The target was the POTRA domain of cell division protein DivIB from Streptococcus pyogenes serotype M2.

Target sequence: SKKKEFSVRGNHQTNLDELIKASKVKASDYWLTLLISPGQYERPILRTIPWVKSVHLSYHFPNHFLFNVIEF

Starting nanobody, numbered sequentially along the chain: QVQLVESGGGMVQPGGSLRLSCAASGFTSSTPFMSWVRRAPGKGPEWVSTINLRDGSTSYADSVKGRFTISRDNAKNTLYLQMNSLKPEDTALYYCTARSIEDYGDGYEVTDYWGQGTQVTVSS

A model of the two together, with the target as the first chain:
Amino acid sequence: SKKKEFSVRGNHQTNLDELIKASKVKASDYWLTLLISPGQYERPILRTIPWVKSVHLSYHFPNHFLFNVIEF
Amino acid sequence: QVQLVESGGGMVQPGGSLRLSCAASGFTSSTPFMSWVRRAPGKGPEWVSTINLRDGSTSYADSVKGRFTISRDNAKNTLYLQMNSLKPEDTALYYCTARSIEDYGDGYEVTDYWGQGTQVTVSS
Repeated sequence: SKKKEFSVRGNHQTNLDELIKASKVKASDYWLTLLISPGQYERPILRTIPWVKSVHLSYHFPNHFLFNVIEF
Repeated sequence: QVQLVESGGGMVQPGGSLRLSCAASGFTSSTPFMSWVRRAPGKGPEWVSTINLRDGSTSYADSVKGRFTISRDNAKNTLYLQMNSLKPEDTALYYCTARSIEDYGDGYEVTDYWGQGTQVTVSS
């Protein structure tokens, strides 16, 4: 299987490692789950990182996932 | 209706101390944390400190670490910010905030609640 690649846009205080940890995404998760149900990865970020106002996880073919972040 | 009311602001000389209070009422759902956010003249909002309401853990912006302490009195539903060694750059309107997250299926809705703010002025 292909490894998932992550990046982030819109961050100033938050770095990618913090987002990945907070999202609770696992290497074993099916990529389709991230595509269809991104909310399950977005909600834990919003529960743990107070300076993140909103976060949207989007998929970019073939294995790239982008956290779009708005901070306070 | 969630209400947050800040108090304890004022004028103080550099090196002084103040304690801010935030009285909270009307929470109707799980709130994962409460925070202090400040807005200095001519600037956007700046996160200051957060307390996790489940485990009591705290976090601070680098600019205030070692000088500010966030705490909470669960019995009174009151959040505090103890501010020591105040500097002119700490001058700002300080807001108490809380976040509510409502889940529905695989979607969710976030509401951030804000108080009116309390002014802190550090000047000689």

All structures and binding effects described here were predicted by a model, and experiments might show otherwise.

## Variant 1: Phe33Val and Tyr108His

In the starting binder, Phe33 of CDR1 rested against target Arg47 and Pro50, while Tyr108 of CDR3 lay along target Gly39, Glu42, Arg43 and Leu46 and hydrogen-bonded to Glu42. Replacing both greatly reduced predicted binding, and the starting design remained the incumbent. No reliable complex emerged, perhaps because the smaller side chains covered too little of the target helix.

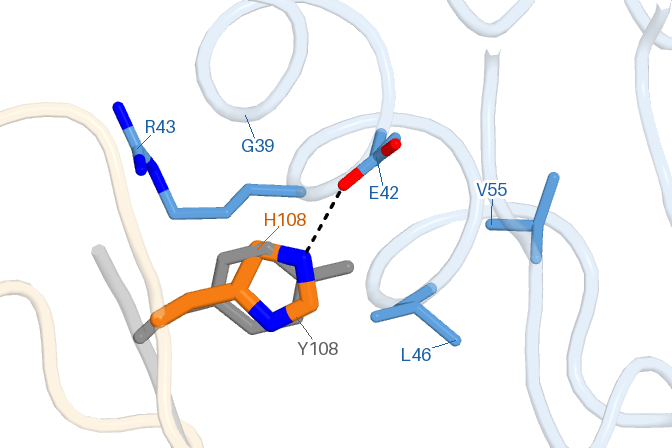
Tyr108His beside target Gly39, Glu42, Arg43, Leu46 and Val55, with the old side chain gray, the new one orange and target residues blue. Each close-up shows one of several predicted models, with close polar atoms joined by dashes; the text counts only contacts that most of the models share.

## Variant 2: Asn52Tyr and Asp103Gln

Binder Asn52 in CDR2 had no consistent partner, whereas Asp103 in CDR3 formed salt bridges with target Arg43 and Arg47. Predicted binding improved, and this variant became the incumbent. Tyr52 leaned on target Thr48 and hydrogen-bonded to its backbone, and Gln103 lay against Arg43 with a hydrogen bond. Binder Arg99 gained bonds to the target backbone at Ile49 and Pro50, and binder Val110 met Leu46. The longer tyrosine plausibly extended the interface, although neither mutation was tested alone.

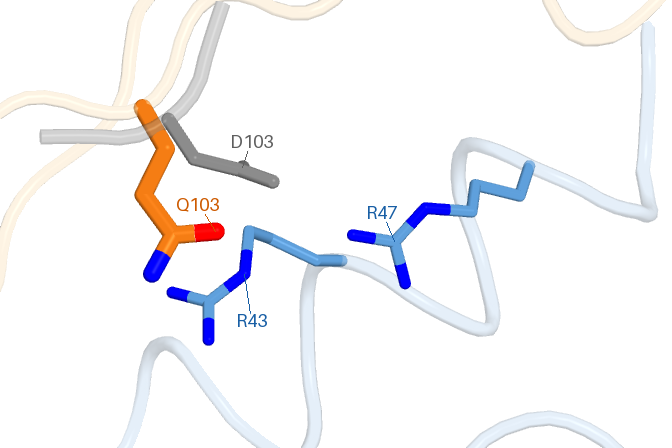
Asp103Gln with target Arg43 and Arg47.

## Variant 3: Phe33Tyr

This mutation added a hydroxyl to the binder ring that touched target Arg47 and Pro50. It reduced predicted binding and was discarded. Tyr33 kept those contacts, reached Thr48 and hydrogen-bonded to the Leu46 backbone, while binder Gln103 switched its hydrogen bond from Arg43 to Arg47. Burying a polar group may have cost more than the new bond returned.

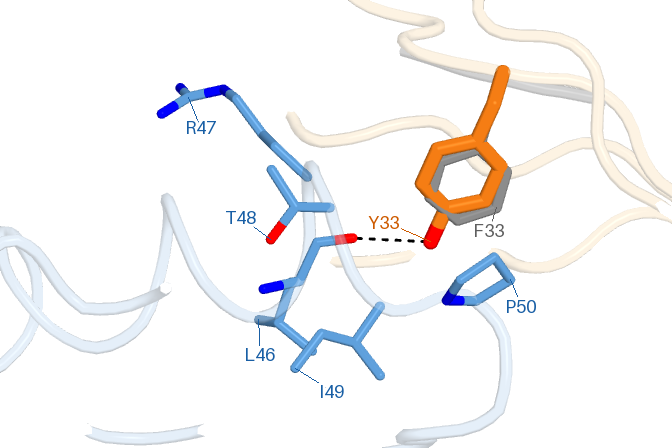
Phe33Tyr with target Leu46 through Pro50.

## Variant 4: Pro32Tyr and Arg54Ser

Binder Pro32 in CDR1 touched target Arg47, and Arg54 in CDR2 made no lasting contact. Mutating both left predicted binding essentially unchanged, so the incumbent stood. Tyr32 took over the Arg47 contact and Ser54 remained unengaged, which probably left the interface much as before.

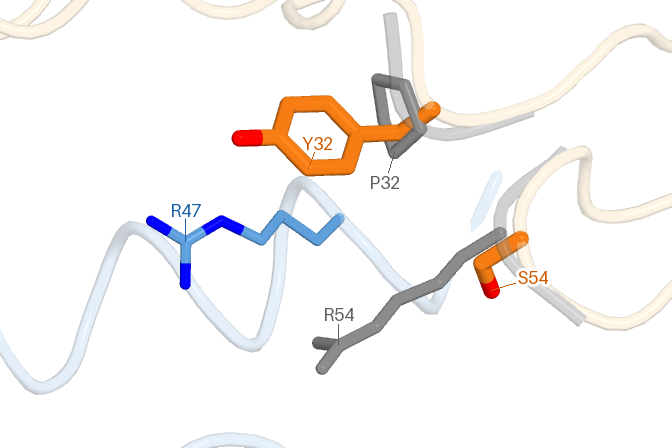
Pro32Tyr and Arg54Ser with target Arg47.

## Variant 5: Pro32Arg

The same proline, beside target Arg47, was next replaced by arginine. There was no appreciable change in predicted binding, and the mutation was not kept. Arg32 still lay against Arg47 despite their like charges, suggesting a tolerant position.

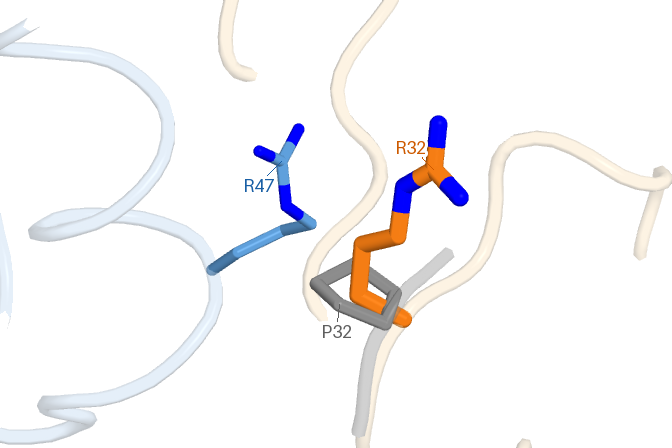
Pro32Arg with target Arg47.

## Variant 6: Arg99Val and Ile101Gln

In CDR3, Arg99 hydrogen-bonded to the target backbone at Leu46, Ile49, Pro50 and Val52, and Ile101 sat against target Arg43, Leu46 and Arg47. With both replaced, predicted binding was sharply reduced and the variant was dropped. The binder could not be placed with confidence. Valine cannot donate side-chain hydrogen bonds, and glutamine puts a polar group at a hydrophobic contact, so either could have been responsible.

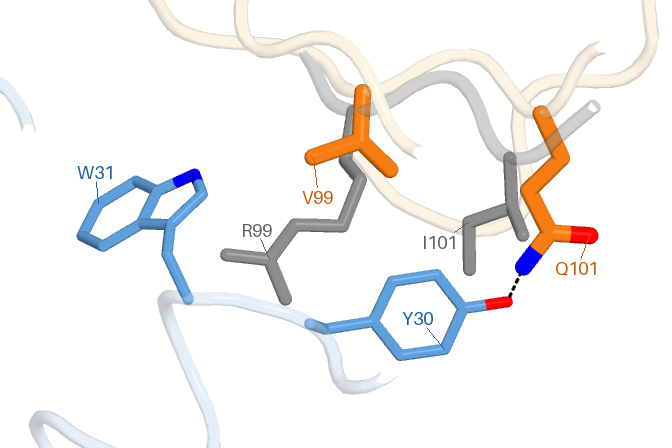
Arg99Val and Ile101Gln with target Tyr30 and Trp31, the old binder overlaid on the new pose.

## Variant 7: Tyr52Gln and Asp112Leu

Binder Tyr52 engaged target Thr48, and Asp112 in CDR3 touched target Phe72. A large reduction in predicted binding followed their replacement, leaving the incumbent in place. No dependable binding arrangement was found. Loss of the ring at position 52 was a possible cause, but its effect could not be separated from that of Leu112.

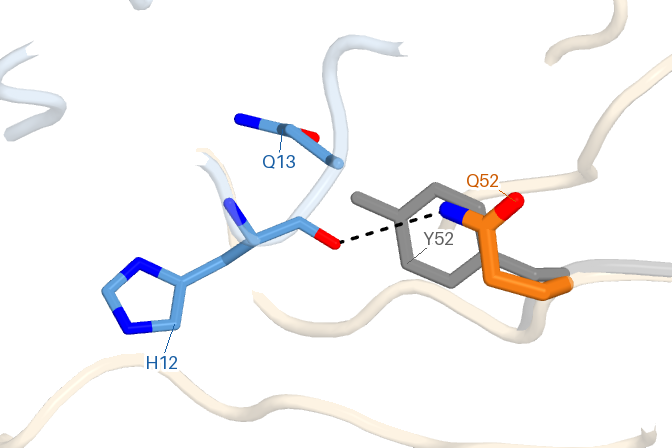
Tyr52Gln with target His12 and Gln13, the old binder overlaid on the new pose.

## Variant 8: Arg99Met and Gln103Trp

These mutations replaced binder Arg99, which held the target backbone, and Gln103, the partner of target Arg43. Predicted binding was again greatly reduced, and neither was retained. The modelled complex was too uncertain to assign contacts. Methionine has much of arginine's length but none of its side-chain donors, which hinted that those donors mattered, though the bulky tryptophan might also have interfered.

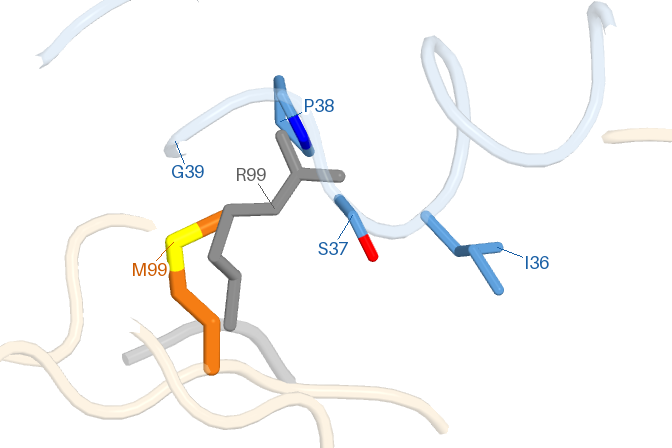
Arg99Met with target Ile36 through Gly39, the old binder overlaid on the new pose.

## Variant 9: Pro32Tyr

The binder proline touching target Arg47 was again changed to tyrosine, now with Arg54 intact. Predicted binding improved slightly, enough to make this the incumbent. Tyr32 rested on Arg47, and framework Trp47 gained contact with target Pro50, while Arg99 lost its bonds to Ile49 and Pro50. An aromatic face can suit arginine, but the same shifts had occurred in variant 4, so the contacts did not explain the small advantage.

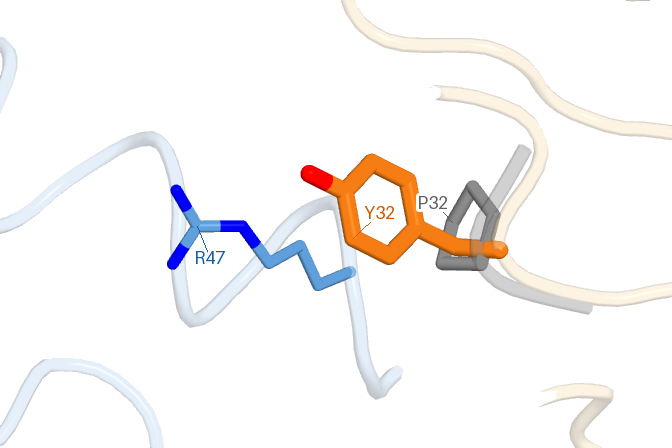
Pro32Tyr with target Arg47.

## Variant 10: Tyr52Arg and Gln103Asp

Binder Tyr52 and Gln103 both packed and hydrogen-bonded, with target Thr48 and Arg43 respectively. Exchanging them for charged residues reduced predicted binding, and the incumbent was kept. Arg52 preserved the bond to the Thr48 backbone but lost the packing, while Asp103 restored the salt bridges to Arg43 and Arg47. The ion pairs apparently did not make up for the missing ring.

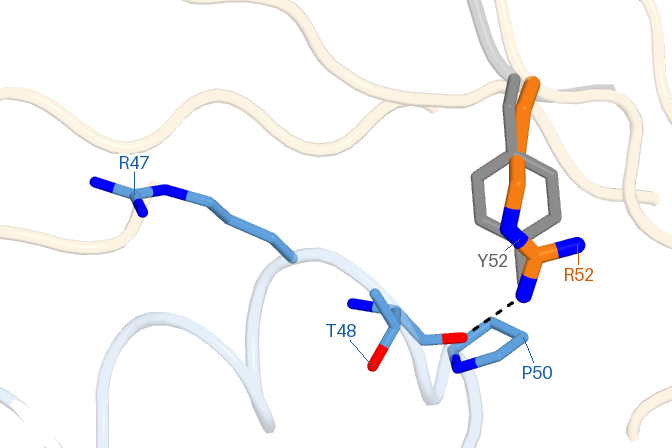
Tyr52Arg with target Arg47, Thr48 and Pro50.

## Variant 11: Ile101Val and Gln103Asp

Here binder Ile101, against target Leu46 and Arg47, was shortened, and Gln103, bonded to target Arg43, reverted to aspartate. Predicted binding stayed about level, and the pair was not adopted. Val101 kept the same neighbors and Asp103 formed its salt bridges. Unless the mutations offset each other, this pointed to position 52 as the larger influence in variants 2 and 10.

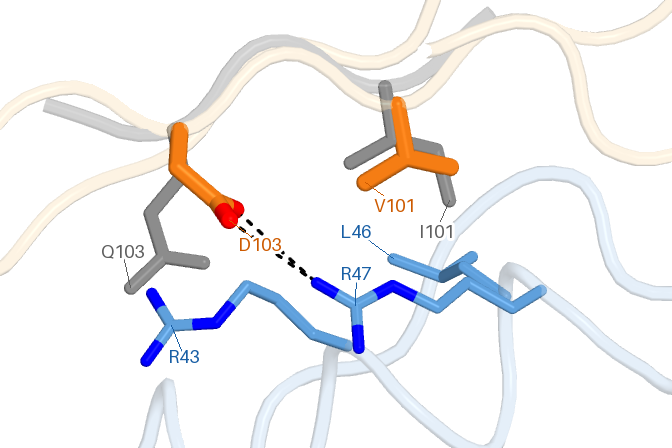
Ile101Val and Gln103Asp with target Arg43, Leu46 and Arg47.

## Variant 12: Thr31Val and Glu102Asp

Neither Thr31 in CDR1 nor Glu102 in CDR3 consistently touched the target. Predicted binding was effectively unchanged by their mutation, and the incumbent remained. The new residues also found no stable partner, the likely reason for the lack of effect.

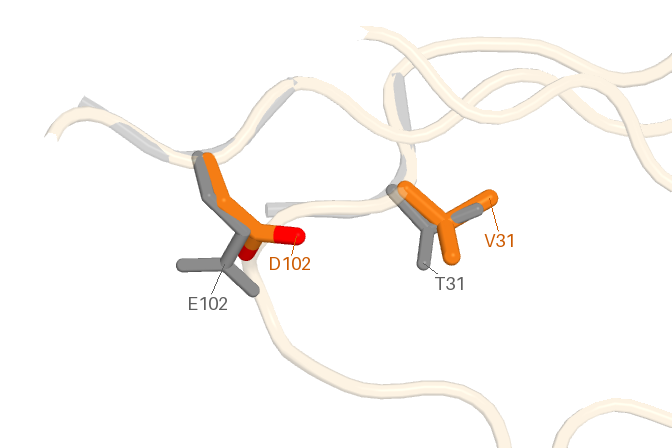
Thr31Val and Glu102Asp, with no target residue near enough to draw.

## Variant 13: Thr31Val and Gly107Asp

Thr31Val was now paired with a mutation of Gly107 in CDR3, which likewise had no persistent contact in the incumbent. The combination improved predicted binding, and both mutations were carried forward. Val31 stayed unengaged and Asp107 only grazed target Arg43, but neighboring binder Asp106 now met target Ser37 and Gly39 and hydrogen-bonded to the Gly39 backbone. Because Val31 had brought no evident gain in variant 12, one possibility was that replacing the flexible glycine helped position the loop, although Gly107Asp was not tested alone.

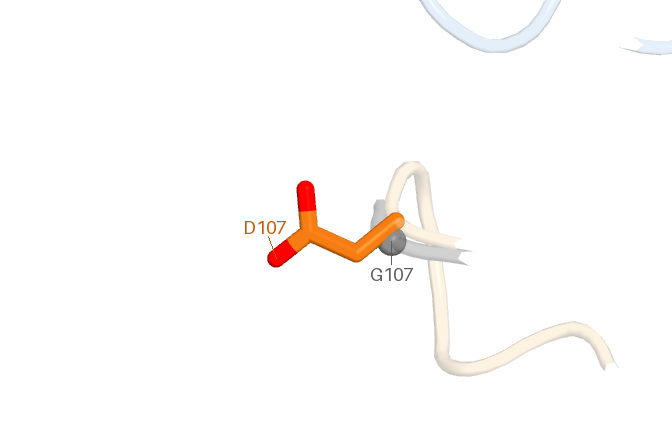
Gly107Asp, with no target residue near enough to draw.

## Variant 14: Tyr52Arg and Gln103Asp

The mutations of variant 10 were applied to the new incumbent, where Tyr52 still engaged target Thr48 and Gln103 target Arg43. This time the reduction in predicted binding was large, and the variant was rejected. Arg52 again bonded to Thr48 without packing, and Asp103 regained its salt bridges. Binder Asp106 also lost its Ser37 contact and Gly39 hydrogen bond, and Arg99 its packing against Leu46. Aspartates at 103, 106 and 107 may have repelled one another or competed for Arg43.

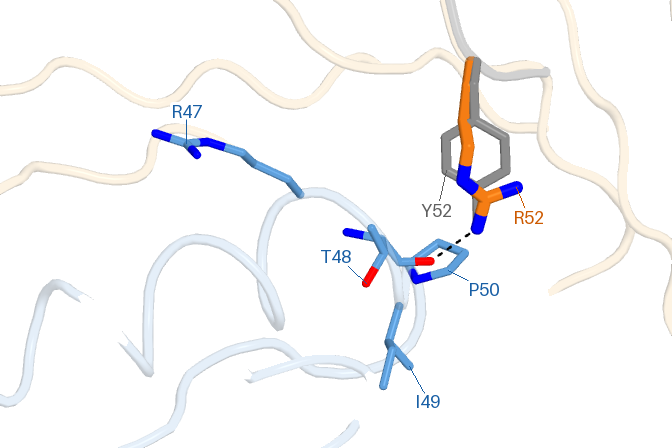
Tyr52Arg with target Arg47 through Pro50.

## The final design and the target's preferences

Variant 13 was the best design, with predicted binding greatly improved over the start and a confidently modelled interface. It carried Thr31Val, Pro32Tyr, Asn52Tyr, Asp103Gln and Gly107Asp.

Final sequence: QVQLVESGGGMVQPGGSLRLSCAASGFTSSVYFMSWVRRAPGKGPEWVSTIYLRDGSTSYADSVKGRFTISRDNAKNTLYLQMNSLKPEDTALYYCTARSIEQYGDDYEVTDYWGQGTQVTVSS

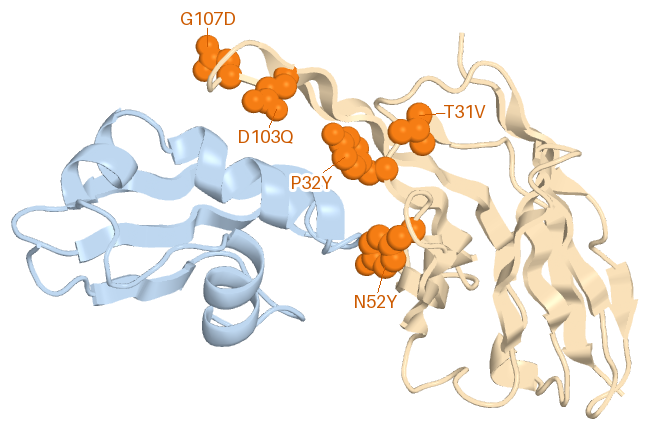
The final complex, with the target pale blue, the binder pale orange and side chains that differ from the start as orange spheres.

The predictions favored aromatic and hydrophobic cover along the target from Gly39 to Pro50: phenylalanine at binder position 33, tyrosine at 52 and 108, a branched nonpolar residue at 101 and, marginally, tyrosine at 32. Framework Trp47 extended that cover to target Trp51, and Trp114 to Phe72. The favored polar contacts came from Arg99, bonded to the target backbone, and from Gln103 and Asp106, which both engaged target Arg43 in the final model, with aspartate at 107 possibly shaping the loop.

The predictions disfavored a hydroxyl on the ring at 33 and, on the evidence of paired mutations only, the loss of Arg99 or Tyr52 or smaller side chains at 33 and 108. Although the target helix presented arginines, no variant that restored salt bridges to them from position 103 improved predicted binding.